Designing a minibinder for a MerR-type helix-turn-helix protein from Sutterella

Target, an HTH merR-type domain-containing protein from Sutterella sp.: MRIGELAKHAGVPVETVRFYEAKGLLQAPVRLANNYRSYGPRHLARLHFIRHCRNLDIPLADIAALVSFDPTNGEDAEKIHGLIERQIGNIDTRIAELETLRGHLHDLLGRCHGHHSGQKCGVICGLEQCAPGLCEHCEHRLDR

Starting binder, 89 residues: SEEEYLEEMLAEIREALSFFFMFFGLDPDDPLLQEQYREMKEELRSMFRDHARENGGDFDADEIDRIFDAFIDQLWAEYKEEVRKRRNQ

Modelled complex:
């Protein structure tokens, strides 16, 4: 199939496919008799693999190591082990951040139960005093 | 022939899925892995349908889906059996 068809099936822009080719993350297409580029299922699977890795916040350099992995090379196995450990640490950090956010939201709900006067809602007050980096303008962050 | 052409695409799909399974270390019972597999399978199905439509002779859509589903079920059964053998060692 052509690059446009591959991009459609993968749900990415053609520019993204070309970027991954240029970075060596995507396999070279097969050249047909008229110098036509042909992409196939292995290119689609590679794009899915890259997308899943990116959704896990794996850097492109680490993805490049994964796709060039030689199972007969002990150094490659050690590199992949290190990548997995680092990604586990990143996931643990994300879980802790989400637990903190969950706690803040529970606290906001508790403030509403204590304040039914109809003035400024305790939820709004709590949002204005929420986590560092979101002071004064938490309302703007919630809209995004 | 049309059948040879479809068989060549199925061979590419086998290679692509084998590569995917190698990196994700599949546990057939892992819900996250099942979701990732389902997504890739549906995109490969769509690609196989488009390929058959563009280059296919007389295959209808239902027959193409049956060919794909039978192939994918066989692939999945092979990987489940391989995982079972490794766990029993």
């Amino acid at each position: 199939m052509r690059i446009g068809e591959l991009a459609k099936h993968a749900g990415v822009p053609v520019e993204t496919v070309r970027f991954y080719e240029a970075k060596g993350l995507l396999q070279a297409p097969v050249r047909l008799a008229n110098n036509y580029r042909s992409y196939g299922p292995r290119h689609l699977a590679r794009l899915h693999f890259i997308r899943h890795c990116r959704n896990l916040d794996i850097p492109l350099a680490d993805i490049a190591a994964l796709v060039s992995f030689d199972p007969t090379n002990g150094e490659d196995a050690e590199k992949i082990h290190g990548l997995i450990e680092r990604q586990i640490g990143n996931i643990d950090t994300r879980i802790a951040e989400l637990e903190t956010l969950r706690g803040h939201l529970h606290d906001l709900l508790g403030r509403c139960h204590g304040h039914h006067s109809g003035q400024k809602c305790g939820v709004i007050c709590g949002l204005e005093q929420c986590a560092p980096g979101l002071c004064e303008h938490c309302e703007h962050r919630l809209d995004r | 022939s049309e059948e040879e052409y479809l068989e060549e695409m199925l061979a590419e799909i086998r290679e692509a899925l084998s590569f995917f399974f190698m990196f994700f270390g599949l546990d057939p019972d892992d819900p996250l892995l099942q979701e990732q597999y389902r997504e890739m399978k549906e995109e490969l199905r769509s690609m196989f349908r488009d390929h058959a439509r563009e280059n296919g002779g007389d295959f209808d859509a239902d027959e193409i889906d049956r060919i794909f589903d039978a192939f994918i079920d066989q692939l999945w059964a092979e990987y489940k059996e391989e995982v079972r053998k490794r766990r029993n060692q």

The site is mostly helical. It includes the target's H9, a stretch from P41 to H52 that mixes nonpolar side chains with histidines and arginines, and the nearby L66 and loop residues F69 to P71. The binder faces it with its first two helices. All structures here, and the effect of every substitution, are computed predictions rather than measurements. Each variant is made from the best design so far and compared with it, and substitutions always refer to the binder.

1. Problem: In the computational model, does A16M tighten or loosen the complex with the target? Solution: It loosens the complex, so A16 stays. This small helix 1 residue rests against the target's R42. With methionine there, the binder has no reliable placement. A longer, purely nonpolar side chain may be hard to accommodate beside the arginine, though no new contacts are available to confirm this.

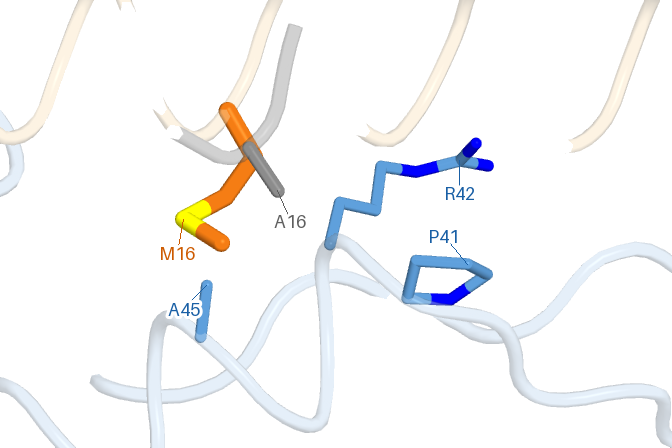
A16M overlaid on the earlier pose near the target's P41, R42 and A45, with the old side chain gray, the new one orange and target residues blue. These views use one predicted model apiece and draw its polar contacts as dashes; a bond that most other predictions lack is treated as absent in the text.

2. Problem: Is E12N predicted to render the binder less effective at binding the target? Solution: Yes, less effective, and E12 is kept. The helix 1 glutamate lies against the target's P41, whereas the asparagine variant has no dependable pose. Asparagine is shorter and uncharged, so it may lose both the reach to the proline and an attraction to the target's neighboring R42.

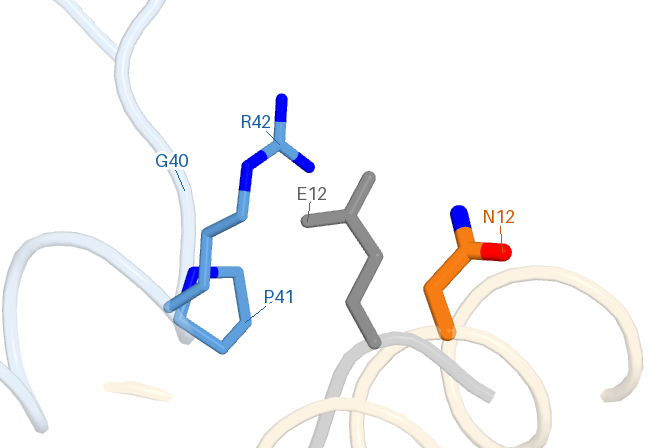
E12N overlaid on the earlier pose, beside the target's G40, P41 and R42.

3. Problem: Is the E12R+I13R+F19R+E43I variant expected to enhance binding to the target? Solution: No, it reduces predicted binding and is set aside. Beforehand, the binder's E12 and I13 touch the target's P41, F19 grazes the target's R46 and V67, and E43 meets the target's H9 and H48. Afterward the docking is uncertain. Adding arginines opposite a surface that already carries R42 and R46 could cause repulsion, but no single substitution can be blamed.

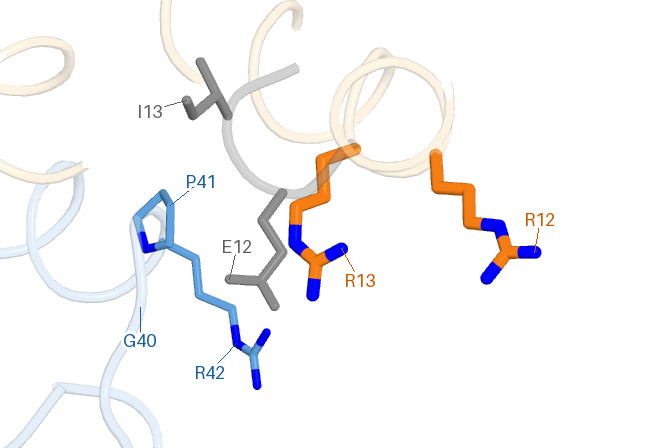
E12R and I13R overlaid on the earlier pose, near the target's G40, P41 and R42.

4. Problem: Which tag fits the predicted binding of the S46N variant: better, worse or tie? Solution: Tie, so S46 remains. Serine and asparagine at this helix 2 position both merely brush the target's H9. Exchanging small polar groups at the rim of the interface appears to matter little.

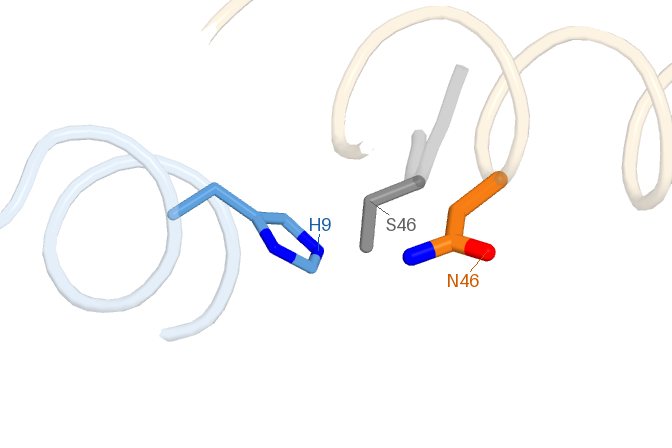
S46N beside the target's H9.

5. Problem: Does M22K strengthen the modelled binding to the target? Solution: Yes, it strengthens predicted binding, and the variant becomes the best design so far. M22, in helix 1, has no consistent partner on the target, while K22 settles against the target's P71. Lysine plausibly suits this loop because its carbon chain can lie along the proline ring while its charged tip stays in water.

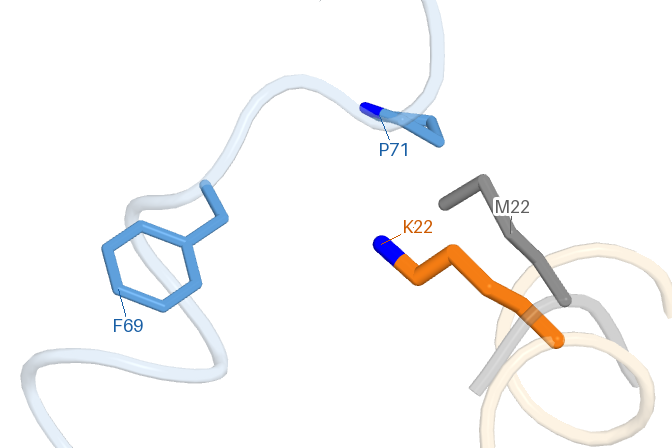
M22K near the target's F69 and P71.

6. Problem: Could E35R weaken the predicted interaction with the target? Solution: Yes, it likely weakens it, so E35 stays. Neither side chain at this helix 2 position steadily touches the target. Elsewhere, the binder's F20 gains the target's H52 and its F24 gains the target's C53 and L56, while its M40 loses the target's A45. These shifts do not clearly explain the result, and the charge reversal may act indirectly.

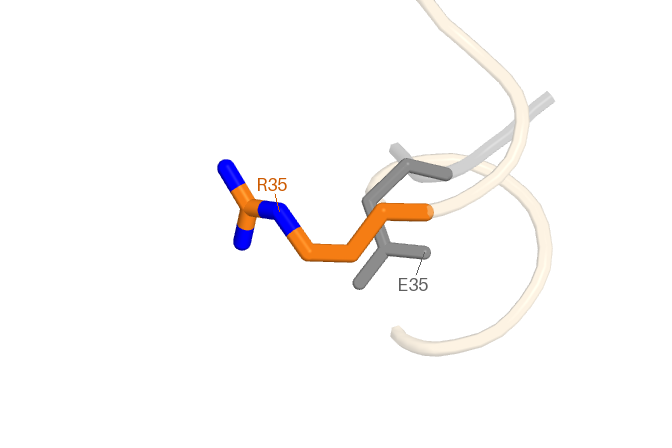
E35R, with the old binder overlaid on the new pose and no target residue close enough to draw.

7. Problem: In the computational model, does A16E tighten or loosen the complex? Solution: Neither; the modelled complex is about as tight, and A16 is retained. In the best design so far, the alanine touches the target's P41. Glutamate instead forms a salt bridge with the target's R46, hydrogen-bonds to its Q27 and contacts its A45. The pose shifts too: the binder's E12 leaves the target's P41 for a salt bridge with R42, and the binder's Q36 loses its hydrogen bond to the target's H52. Gains and losses seem to cancel. Since glutamate is tolerated, size alone is unlikely to explain the A16M result.

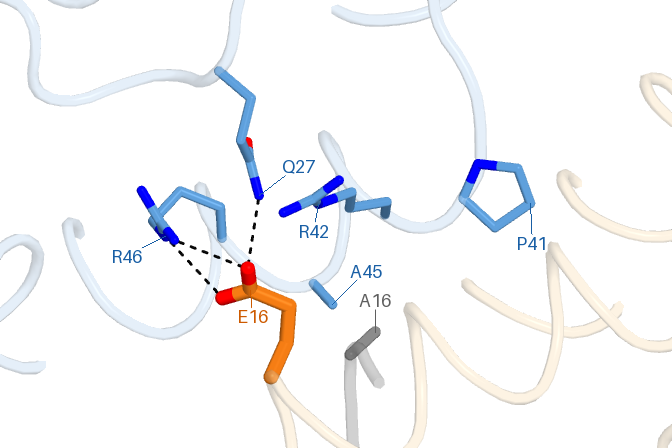
A16E among the target's Q27, P41, R42, A45 and R46.

8. Problem: Is F24W predicted to render the binder less effective at binding? Solution: No, about equally effective, so F24 stays. Both phenylalanine and tryptophan at this helix 1 position lie against the target's F49 and H52. The pocket apparently accepts a larger aromatic ring without rewarding it.

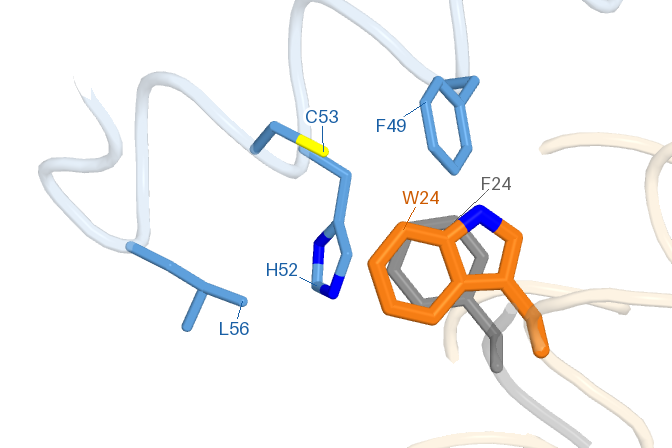
F24W beside the target's F49, H52, C53 and L56.

9. Problem: Is the E12A variant expected to enhance binding? Solution: No, it sharply reduces predicted binding and is discarded. The glutamate's contact with the target's P41 gives way to an unresolved pose. Alanine favors helices, so poor helix formation is an unlikely cause. As with asparagine, the missing length or negative charge is a better guess.

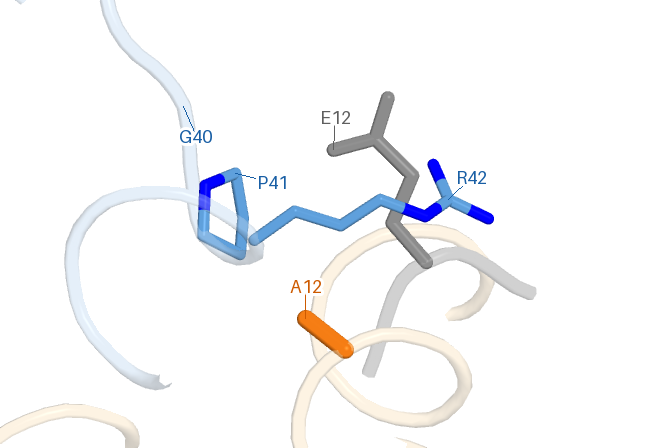
E12A near the target's G40, P41 and R42.

10. Problem: Which tag fits the predicted binding of the F19L variant: better, worse or tie? Solution: Worse, by a wide margin, so F19 is kept. In the best design so far, this helix 1 ring leans on the target's F49. With leucine, no trustworthy arrangement emerges. Leucine is also hydrophobic, which suggests that the size or flat shape of an aromatic ring matters here.

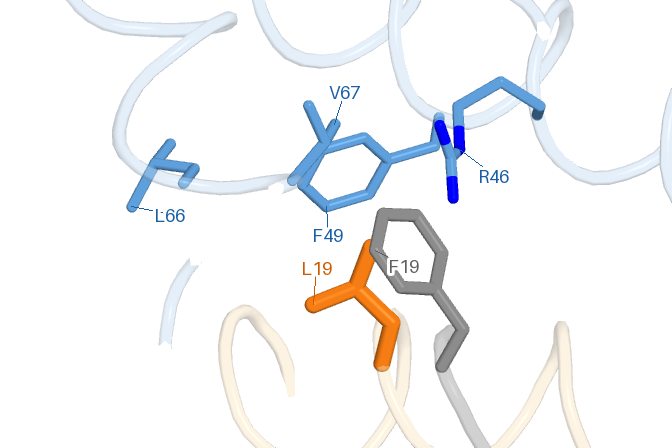
F19L near the target's R46, F49, L66 and V67.

11. Problem: Does K22L strengthen the modelled binding? Solution: No, predicted binding gets weaker, and K22 remains. Leucine touches the target's P71 just as lysine does, so the contacts do not explain the difference. Both methionine and leucine fare worse than lysine, hinting that its charge helps, perhaps through the target's nearby D70, although no salt bridge is seen.

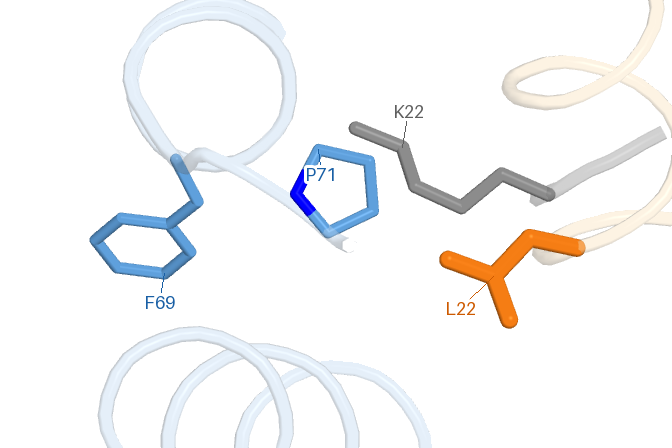
K22L beside the target's F69 and P71.

12. Problem: Could E12Y weaken the predicted interaction? Solution: Yes, it likely weakens it greatly, and E12 again stays. Tyrosine might seem a natural partner for the target's P41, which the glutamate touches, yet the variant has no well-defined pose. Small, polar and aromatic replacements all lose ground here, pointing to glutamate's particular combination of charge and shape.

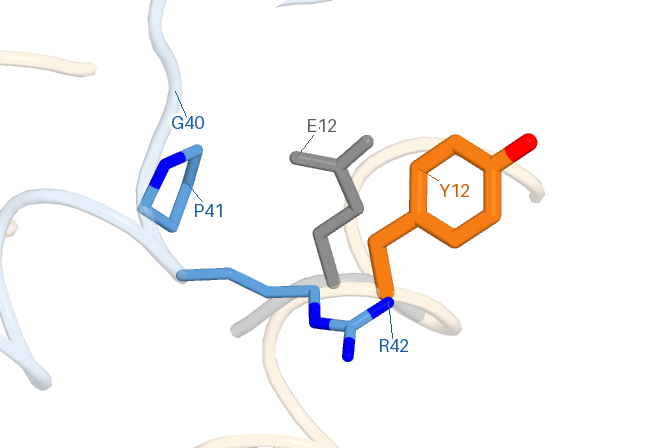
E12Y overlaid on the earlier pose, beside the target's G40, P41 and R42.

13. Problem: In the computational model, does E43Q tighten or loosen the complex? Solution: It tightens the complex and is carried forward. E43, in helix 2, touches the target's L44 and hydrogen-bonds to its H48. Glutamine keeps these interactions, reaches the target's H9 and A10, and adds a hydrogen bond to the backbone of H9. Its amide can donate a hydrogen bond, which a charged glutamate cannot, and this probably explains the fit. The binder's Q36 and E39 also gain contacts with the target's H48, and its F19 with the target's V67.

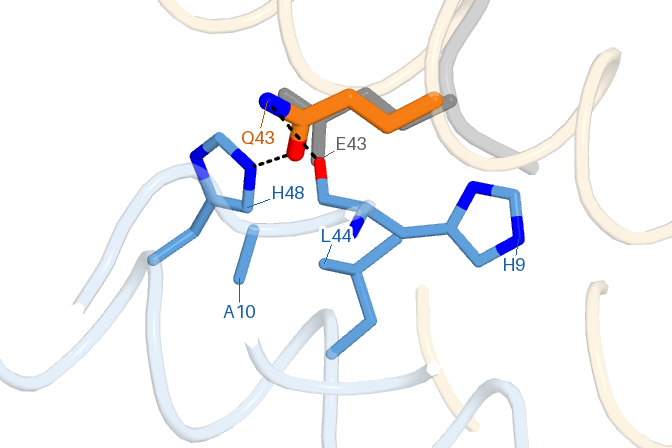
E43Q among the target's H9, A10, L44 and H48.

14. Problem: Is M9Y+F23M+M40I+S46G predicted to render the binder less effective at binding? Solution: No, more effective, and all four substitutions enter the best design so far. In helix 1, Y9 takes over methionine's contact with the target's P41, while M23 keeps the target's F49 and P71 but gives up its L66 and I80. In helix 2, I40 meets the target's A45 and H48 as methionine does, and G46 trades serine's hydrogen bond to the target's H9 for a glancing touch. Among other shifts, the binder's F19 moves from the target's V67 toward A45, and the binder's F24 gains the target's H48. The helices may seat better overall, but no one substitution can take the credit.

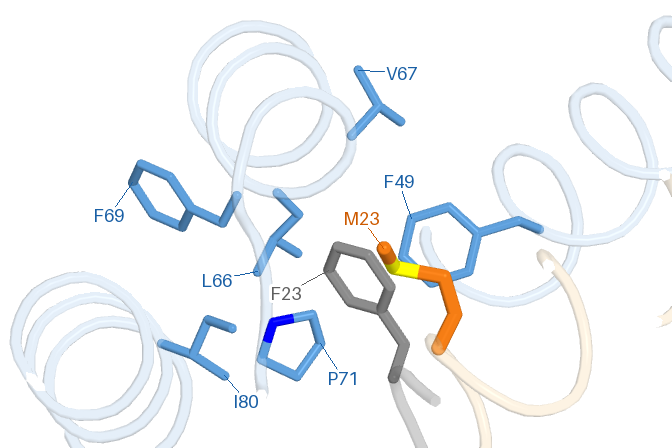
F23M near the target's F49, L66, V67, F69, P71 and I80.

15. Problem: Is the F19Y+Q36M+Q43S+L44F variant expected to enhance binding? Solution: No, predicted binding is essentially unaltered, and none of these is adopted. Y19 leaves the target's A45, R46 and F49 and only skims its V67 and F69. M36 keeps the target's H52 but loses the hydrogen bond to H48. S43 still bonds to the target's H48 and H9 backbone, though no longer to A10. The binder's F44 adds the target's A45 to the existing contacts with P41 and L44. Opposing effects may balance, but they cannot be separated.

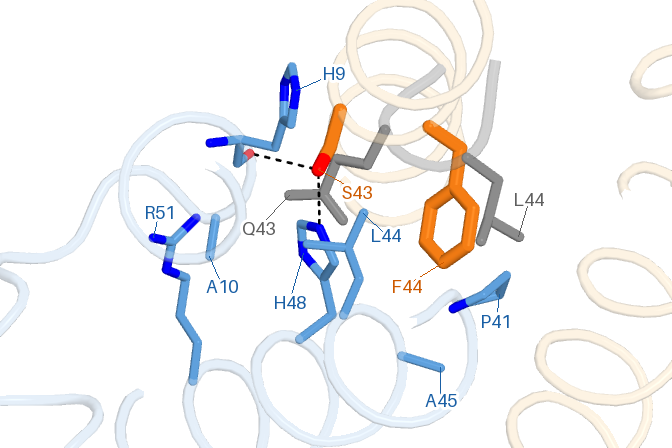
Q43S and L44F near the target's H9, A10, P41, L44, A45 and H48.

16. Problem: Which tag fits the predicted binding of the F24L variant: better, worse or tie? Solution: Much worse, so F24 is retained. Its ring nestles against the target's H48, F49 and H52, while the leucine variant cannot be placed with confidence. Given that tryptophan is tolerated, this cluster of rings seems to call for an aromatic partner.

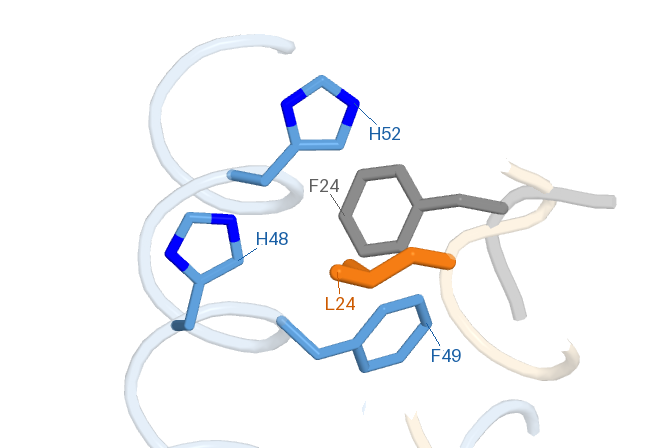
F24L overlaid on the earlier pose, beside the target's H48, F49 and H52.

17. Problem: Does E82A strengthen the modelled binding? Solution: No, predicted binding stays about the same, and E82 is left in place. The position lies in helix 3, and neither side chain has a lasting contact with the target, which fits the lack of effect.

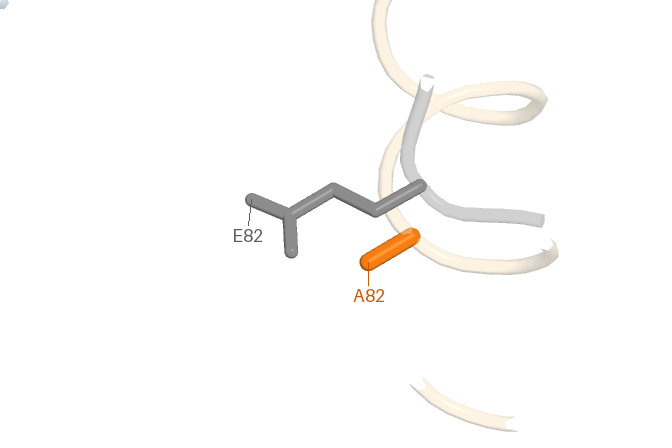
E82A, with no target residue close enough to draw.

18. Problem: Could E35R, applied to the present best design, weaken the predicted interaction? Solution: Yes, it likely weakens it here too, so E35 stays. Position 35 still has no steady target partner, but the binder's K22 loses the target's P71. The repeated result suggests that this charge matters at a distance, by a route the contacts do not establish.

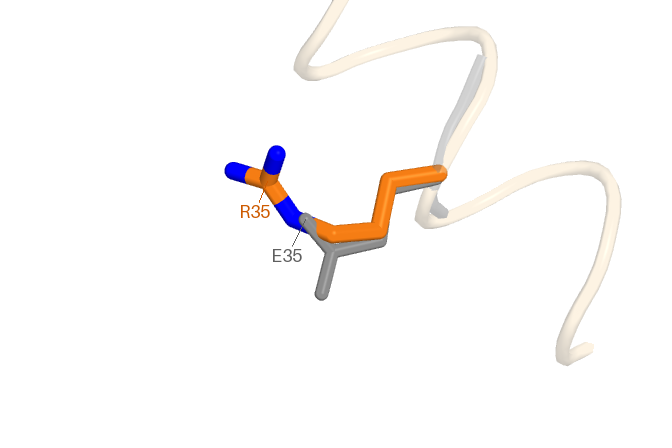
E35R, with no target residue near enough to show.

19. Problem: In the computational model, does F59L tighten or loosen the complex? Solution: Neither; the modelled complex is about as tight, and F59 remains. This loop position makes no regular target contact with either side chain. The binder's Q43 loses its hydrogen bond to the backbone of the target's H9, with no evident cost.

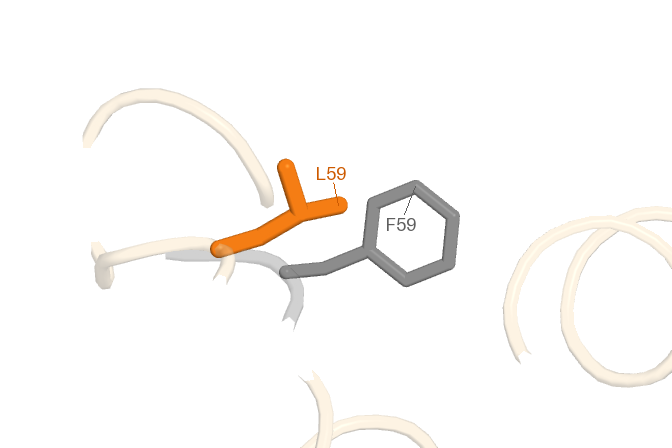
F59L, with no target residue close enough to draw.

The best design overall is that of variant 14, carrying M9Y+M22K+F23M+M40I+E43Q+S46G. It is predicted to bind far better than the start, with a confidently modelled interface.

Final binder: SEEEYLEEYLAEIREALSFFFKMFGLDPDDPLLQEQYREIKEQLRGMFRDHARENGGDFDADEIDRIFDAFIDQLWAEYKEEVRKRRNQ

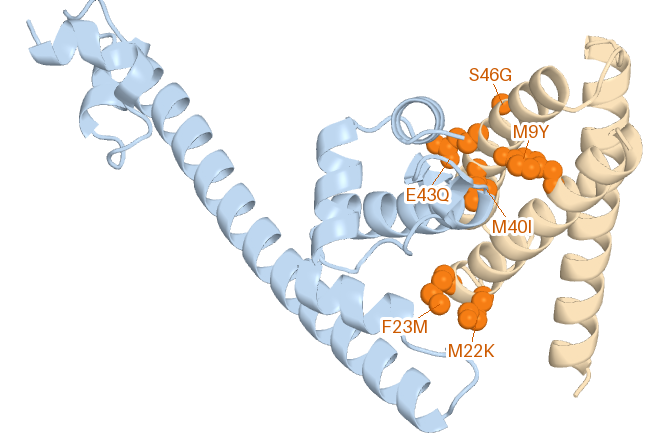
The whole final complex, with the target pale blue, the binder pale orange and the side chains that differ from the start as orange spheres.

Against this target, the predictions favor aromatic rings at binder positions 19 and 24, facing the target's F49 and its neighbors. They favor glutamate at binder position 12 beside the target's P41, and lysine at 22 against the target's P71. At binder position 43 they prefer a neutral hydrogen-bonding side chain such as glutamine, linking the target's H48 with the backbone near H9. The binder's Y9, I13, L44 and M47 cover the target's P41, and its M23 and I40 extend the nonpolar contact, though none of these is tested alone. The predictions argue against replacing the binder's E12, putting leucine at 19, 22 or 24, placing methionine rather than alanine or glutamate at 16, and turning E35 into arginine, even though that position lies outside the contact surface.